# Reading a minibinder interface, swap by swap

The target is bacterial queuine tRNA-ribosyltransferase, an enzyme that modifies tRNA. The site combines the edge of a β-sheet with a neighbouring helical surface.

Target sequence: MYDTIEWTANLMPQGKIRYLMGVGTPEDLLEGIARGVDIFDYVMPTRNARNGTLFTHFGRVNVKSKRFALSDLPIDSACDCYACKHFSLGYINHLFRANEILFARLASIHNIAFYLDLMKCAREAIILGRFMAFKNERLNAMKGADL

Starting 94-residue minibinder: GDDDDDDVTLHIQVFRDPDGDRIVFAMVVIDDDDDDDLKVLLFIFRLSAADARNRDVVRRIADIFVDRVREVFPGISDDDLDDIRRRFLDAALN

In silico complex, binder last:
Amino acid sequence: MYDTIEWTANLMPQGKIRYLMGVGTPEDLLEGIARGVDIFDYVMPTRNARNGTLFTHFGRVNVKSKRFALSDLPIDSACDCYACKHFSLGYINHLFRANEILFARLASIHNIAFYLDLMKCAREAIILGRFMAFKNERLNAMKGADL
Amino acid sequence: GDDDDDDVTLHIQVFRDPDGDRIVFAMVVIDDDDDDDLKVLLFIFRLSAADARNRDVVRRIADIFVDRVREVFPGISDDDLDDIRRRFLDAALN
Repeated sequence: MYDTIEWTANLMPQGKIRYLMGVGTPEDLLEGIARGVDIFDYVMPTRNARNGTLFTHFGRVNVKSKRFALSDLPIDSACDCYACKHFSLGYINHLFRANEILFARLASIHNIAFYLDLMKCAREAIILGRFMAFKNERLNAMKGADL
Repeated sequence: GDDDDDDVTLHIQVFRDPDGDRIVFAMVVIDDDDDDDLKVLLFIFRLSAADARNRDVVRRIADIFVDRVREVFPGISDDDLDDIRRRFLDAALN
């Protein structure tokens, strides 16, 4: 999975800097940090939000699925972003199917909040010396069935 | 239209791991009026404690960060880039 990663040593006196570019799913971020990447950058693909794919603490959700049409649940029960606080999956499914501009905005708000929370939790785990346990716990939780 | 302004937000966290390495998490979010989606760049780096005290190393990383912001968001203004660079340096050096 990471065998195509490009490594460069162009910034530091003495020794190599490990630079990971263009790979940035939540799993990629956690594994990159675990593998000792010194520099990592990631452009969040707008395609995921437009295609209805949202990240959650329990796996990815595709909100265009008809199974959500009548759902009263939020995108992610563990998220407190504006979209999760105020809108149900059923309503978001409706926005997607109606091609409403608000859909893309709410999906992006949620995916950004997901990444900010992931980074905050990773920071806390690193400070406490618990990152490997945190990574394994979070990756296991995110292996939930795609909905 | 002359109301095509993008809104640029920088989220930045700076901390140390148990080995004393400095770690920076940075996220740039751009609200592009021409697009339904927000645009996002995540940038993470780790420096030894010695390198974190070296202003030349930190300035070089800030330049890489700003160059990537410009590459990913070619419409970003020079004023916004200067602000992002200044805020990155303030966080990463302090």

Every structure and binding effect here is computed, not measured. Swaps are always in the binder, and each design is built on and compared with the template, the best design so far.

## 1. Positions 27, 43, 47 and 51

What follows from M to F at position 27, F to Q at 43, L to F at 47 and D to F at 51?

Prediction: The design is inferior by the score. Binder F27 adds target Y115, and Q43 trades nonpolar contact with target I39 for a hydrogen bond to target D41. Binder F51 keeps target M12, but F47 loses it. Those nonpolar losses may outweigh the gains.

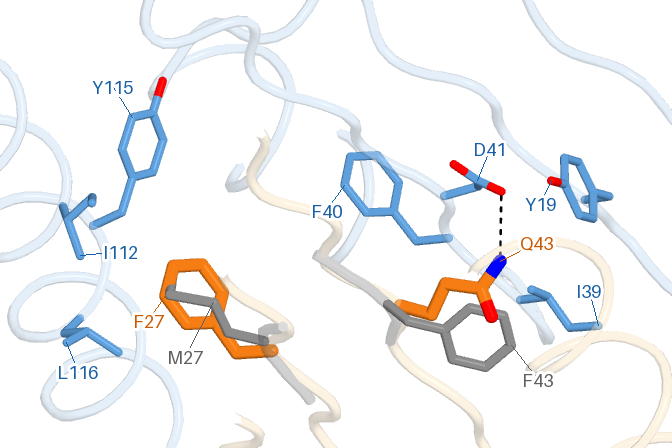
M to F at 27 and F to Q at 43 (old side chains gray, new orange) with target I39, D41, Y115 and L116 (blue). In every panel, a dashed line is a polar contact in that particular model; some don't hold up in repeat predictions, and the text doesn't count them.

## 2. Position 15

How does F to H at position 15, in the first strand, fare?

Prediction: It is expected to diminish binding sharply. Binder F15 lies against target R123, I126 and I127, whereas histidine misses I126. A smaller, more polar ring probably suits these isoleucines poorly.

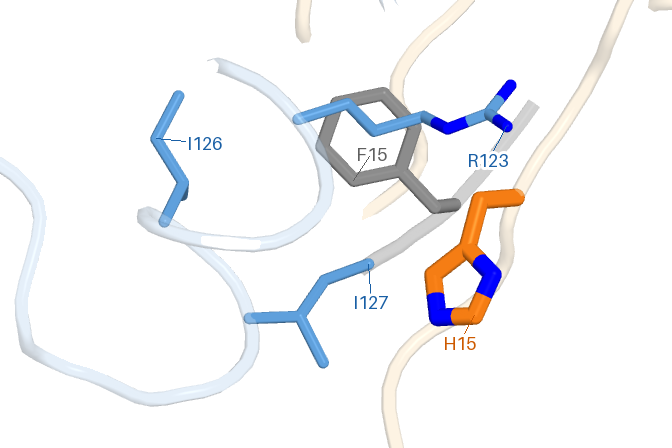
F to H at 15 with target R123, I126 and I127.

## 3. Positions 15, 17, 18 and 31

What about F to Y at position 15, D to E at 17, P to F at 18 and D to N at 31?

Prediction: The set is predicted to be very damaging. The model cannot place this binder reliably, so its contacts cannot be read. Asparagine lacks the charge that pairs binder D31 with target R105, but no single swap can be blamed.

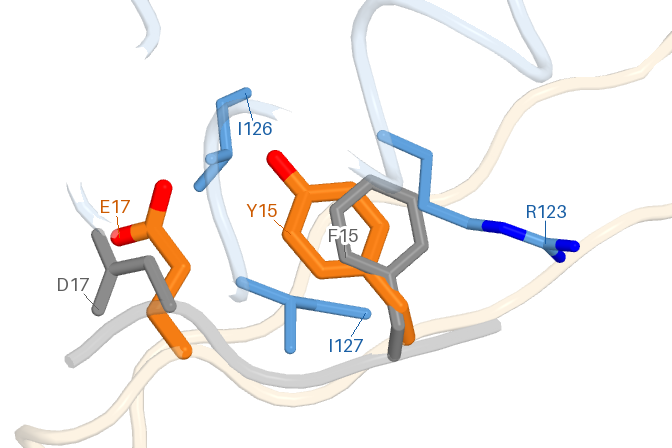
F to Y at 15 and D to E at 17 with target R123, I126 and I127.

## 4. Positions 25, 38, 40 and 42

What comes of F to M at position 25, L to I at 38, V to A at 40 and L to I at 42?

Prediction: Together they are predicted to boost binding, and this becomes the template. In the third strand, binder A40 and I42 keep their backbone hydrogen bonds to target M44 and Y42, and I42 also reaches target M119. Binder I38 gains a backbone hydrogen bond to target S108, while M25 gives up target R123 and A40 target I112. The nonpolar side chains may fit better as a group.

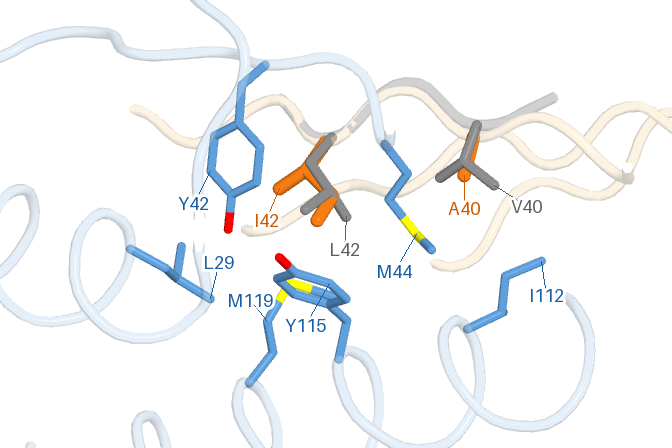
L to I at 42 and V to A at 40 with target Y42, M44, I112 and M119.

## 5. Positions 37 and 41

How do D to A at position 37 and L to F at 41 compare?

Prediction: The pair is superior by the score and is carried forward. In the loop, binder A37 still touches target T46. Where binder L41 met only target D41, F41 spans target D41, Y42 and V43. Broader coverage of the sheet may help, though neither swap is tested alone.

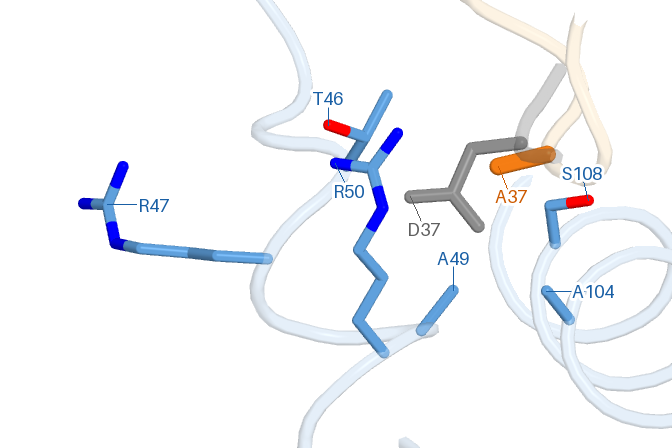
D to A at 37 with target T46, R50 and A104.

## 6. Positions 61 and 68

What happens with I to F at position 61 and R to E at 68, both in the second helix?

Prediction: These swaps are predicted to be damaging, and the template stays. Binder F61 adds target I39. However, the salt bridge from binder R68 to target D41 gives way to two nearby negative charges, a plausible source of repulsion.

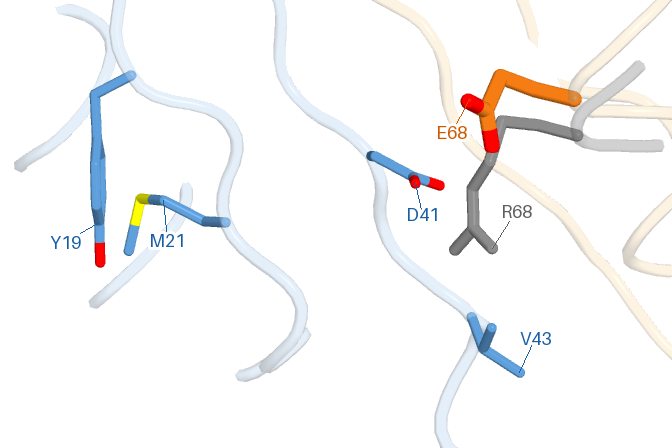
R to E at 68 with target M21 and D41.

## 7. Positions 27, 31, 41 and 60

Where do M to I at position 27, D to S at 31, F to M at 41 and R to A at 60 lead?

Prediction: The design is far inferior by the score. Binder M27 reaches target I112, Y115, L116 and M119, but the shorter I27 keeps only L116. Binder S31 loses the salt bridge to target R105, M41 merely grazes the sheet, and A60 leaves target L11. The losses probably accumulate.

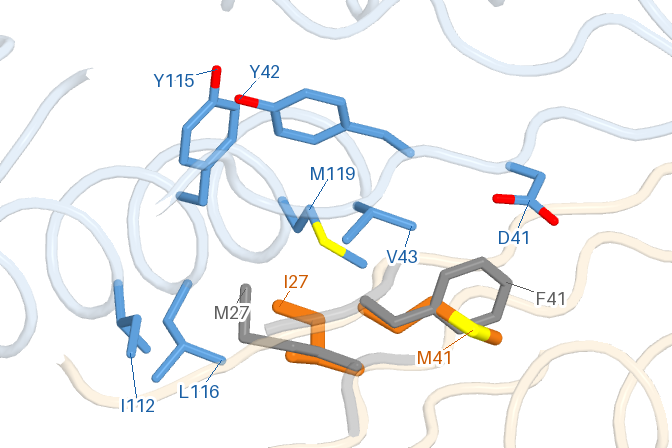
M to I at 27 and F to M at 41 with target Y42, V43, Y115 and L116.

## 8. Positions 41 and 51

What is the effect of F to V at position 41 and D to V at 51?

Prediction: Binding is predicted to diminish. Binder V51 picks up target M12, but V41 retains only target V43, losing D41 and Y42. Valine may be too small to cover this stretch.

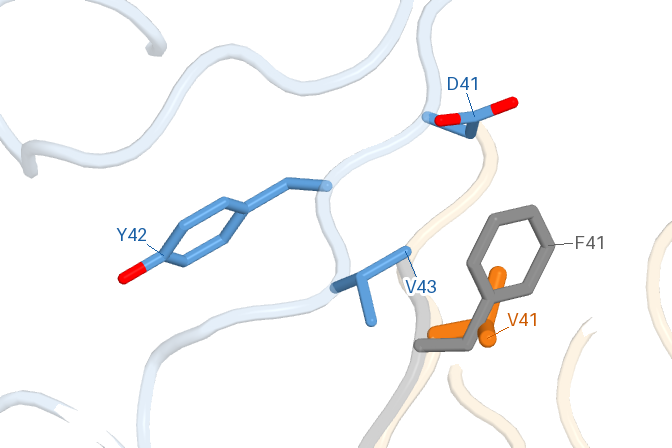
F to V at 41 with target D41, Y42 and V43.

## 9. Position 45

What does F to S at position 45, in the third strand, do?

Prediction: The swap is predicted to be advantageous and enters the template. Serine only brushes target D38 and I39, where the ring rested on I39. Elsewhere, binder D36 gains target A104 and a backbone hydrogen bond with target R105, and binder I42 reaches target L29. Removing bulk may let the binder settle differently, since the local contacts do not explain the gain.

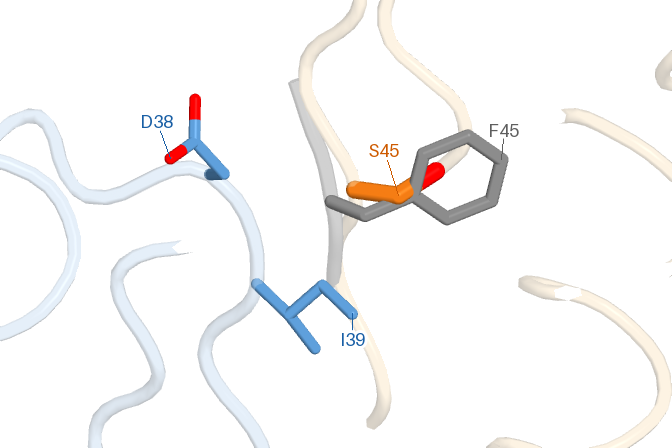
F to S at 45 with target D38 and I39.

## 10. Positions 25, 26, 29 and 41

How does the binder take M to S at position 25, A to W at 26, V to L at 29 and F to N at 41?

Prediction: A steep drop in binding is expected. All three second-strand positions lack steady contact, giving up target M119 and I112, and binder N41 holds only target V43. Nonpolar coverage seems to suffer on both helix and sheet.

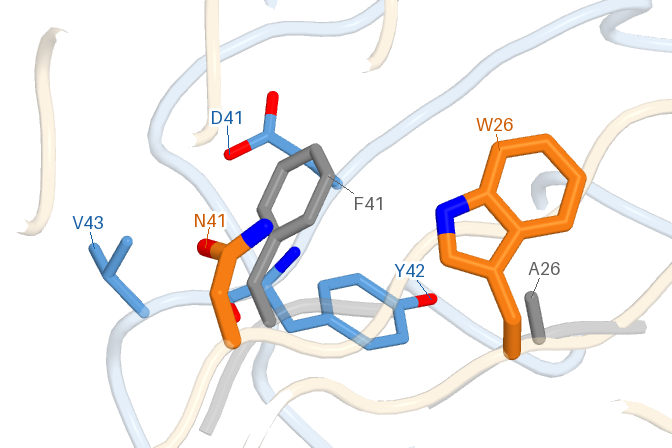
F to N at 41 and A to W at 26 with target D41, Y42 and V43.

## 11. Positions 37 and 61

What results from A to Y at position 37 and I to M at 61?

Prediction: The pair is predicted to be tolerated, with no real gain, so the template stays. Binder Y37 adds target A49 and A104, and M61 keeps target I39. Binder D36 loses its links to target R50, A104 and R105, perhaps cancelling the benefit.

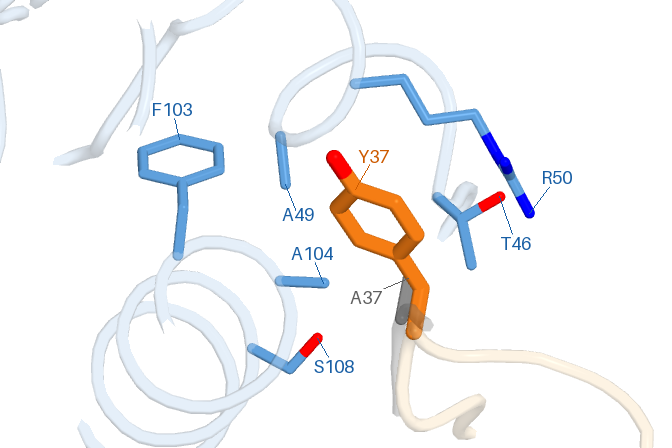
A to Y at 37 with target T46, A49, R50 and A104.

## 12. Position 15

How does F to Q at position 15 perform?

Prediction: It is predicted to be severely damaging. Glutamine still meets target R123, I126 and I127, so the list of neighbours does not explain the drop. A polar amide is probably a poor substitute for a broad nonpolar ring.

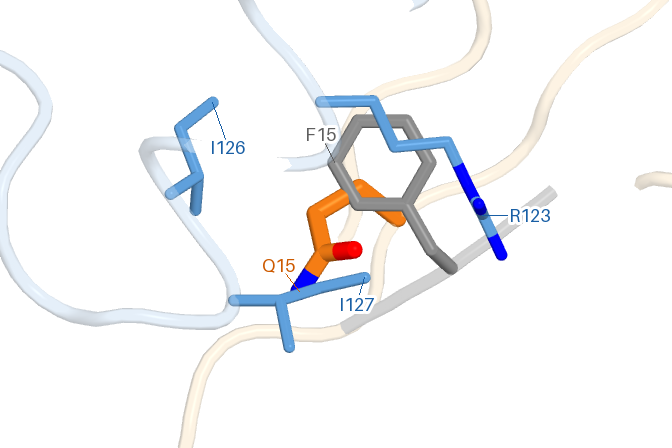
F to Q at 15 with target R123, I126 and I127.

## 13. Positions 15, 43, 60 and 72

What if F to Q at position 15 comes with F to M at 43, R to A at 60 and V to I at 72?

Prediction: By the score, this is far inferior. Binder Q15 and I72 keep their positions' partners, but M43 loses target D41 and A60 loses target M12. The loop's salt bridges to target R50 also vanish. Design 12 suggests that Q15 could account for much of the drop.

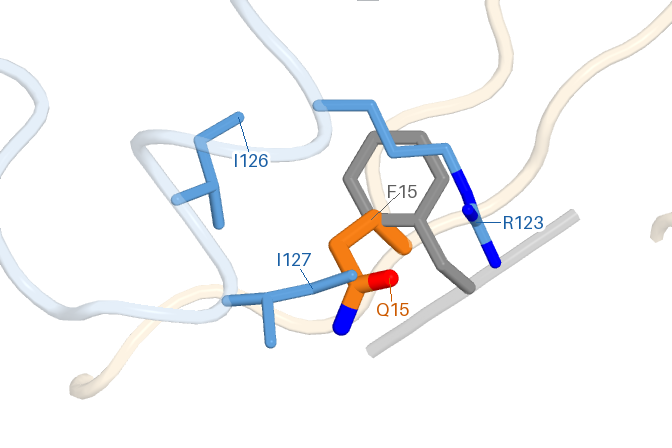
F to Q at 15 with target R123, I126 and I127.

## 14. Position 16

And R to S at position 16, in the first strand?

Prediction: Modelled binding is essentially unchanged, and the template is kept. Both side chains only skim target I127, so this position probably contributes little.

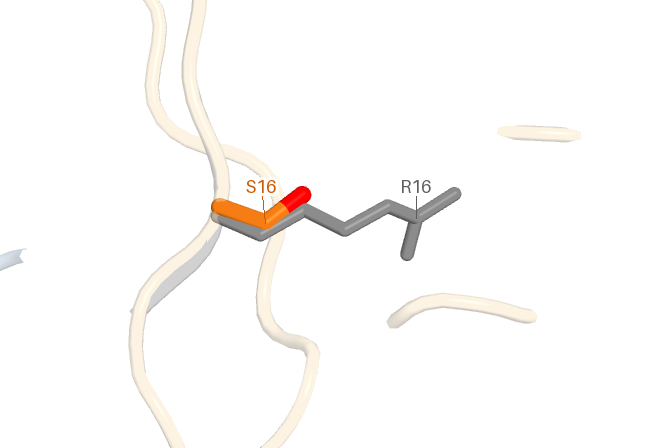
R to S at 16, with no target residue close enough to draw.

## 15. Positions 27, 36, 41 and 44

What do M to F at position 27, D to W at 36, F to Y at 41 and I to F at 44 bring?

Prediction: They are expected to diminish binding and are not kept. Binder F27 adds target I112, F44 adds target F40, and Y41 hydrogen-bonds to target D41. But binder W36 touches only target I101, and the salt bridges from positions 35 and 36 to target R50 disappear. The added rings apparently cannot compensate.

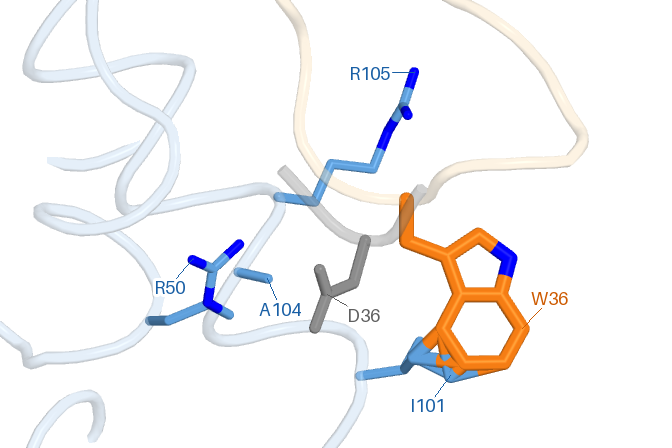
D to W at 36 with target R50, I101, A104 and R105.

## 16. Positions 15, 37, 57 and 68

What follows from F to I at position 15, A to V at 37, V to I at 57 and R to M at 68?

Prediction: The combination is predicted to be highly damaging. Binder I57 gains target P13, but I15 misses target I127 and V37 loses target T46. Binder M68 cannot form a salt bridge with target D41, and the loop's bridges to target R50 go too. Any of these losses may contribute.

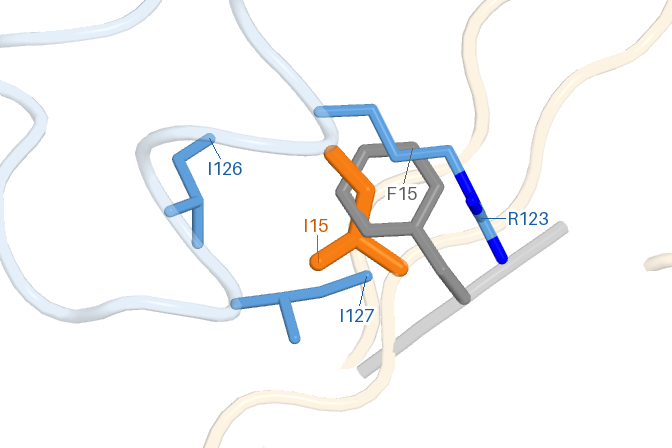
F to I at 15 with target R123, I126 and I127.

## The resulting binder

Design 9 is the overall best: GDDDDDDVTLHIQVFRDPDGDRIVMAMVVIDDDDDDAIKAFIFISRLSAADARNRDVVRRIADIFVDRVREVFPGISDDDLDDIRRRFLDAALN

It carries the swaps of designs 4, 5 and 9. Its modelled interface is confident, and it is far superior to the start by the score.

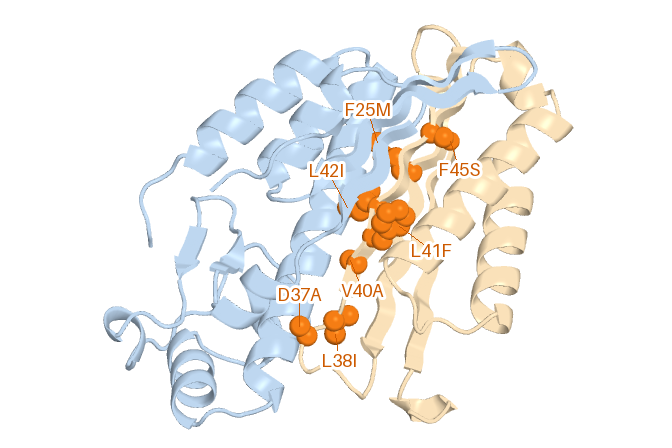
The final complex, target pale blue and binder pale orange, with side chains that differ from the start as orange spheres.

## What this target wants

The predictions favor a binder strand whose positions 40, 42, 44 and 46 pair, backbone to backbone, with target M44, Y42, F40 and D38. They favor phenylalanine at binder 41 across the sheet, and serine over a bulky ring at 45.

On the helical surface, the clearest preference is for binder F15 against target R123, I126 and I127. Nonpolar binder M25, M27, V29, I38 and I42 cover the patch around target I112, Y115, L116 and M119. Complementary charges complete the interface: binder D31 with target R105, D35 and D36 with target R50, and R68 with target D41.

The predictions argue against polar replacements for binder F15. With less certainty, because those swaps come in groups, they disfavor shrinking binder 41, putting an acid beside target D41, and trading salt bridges for aromatic bulk.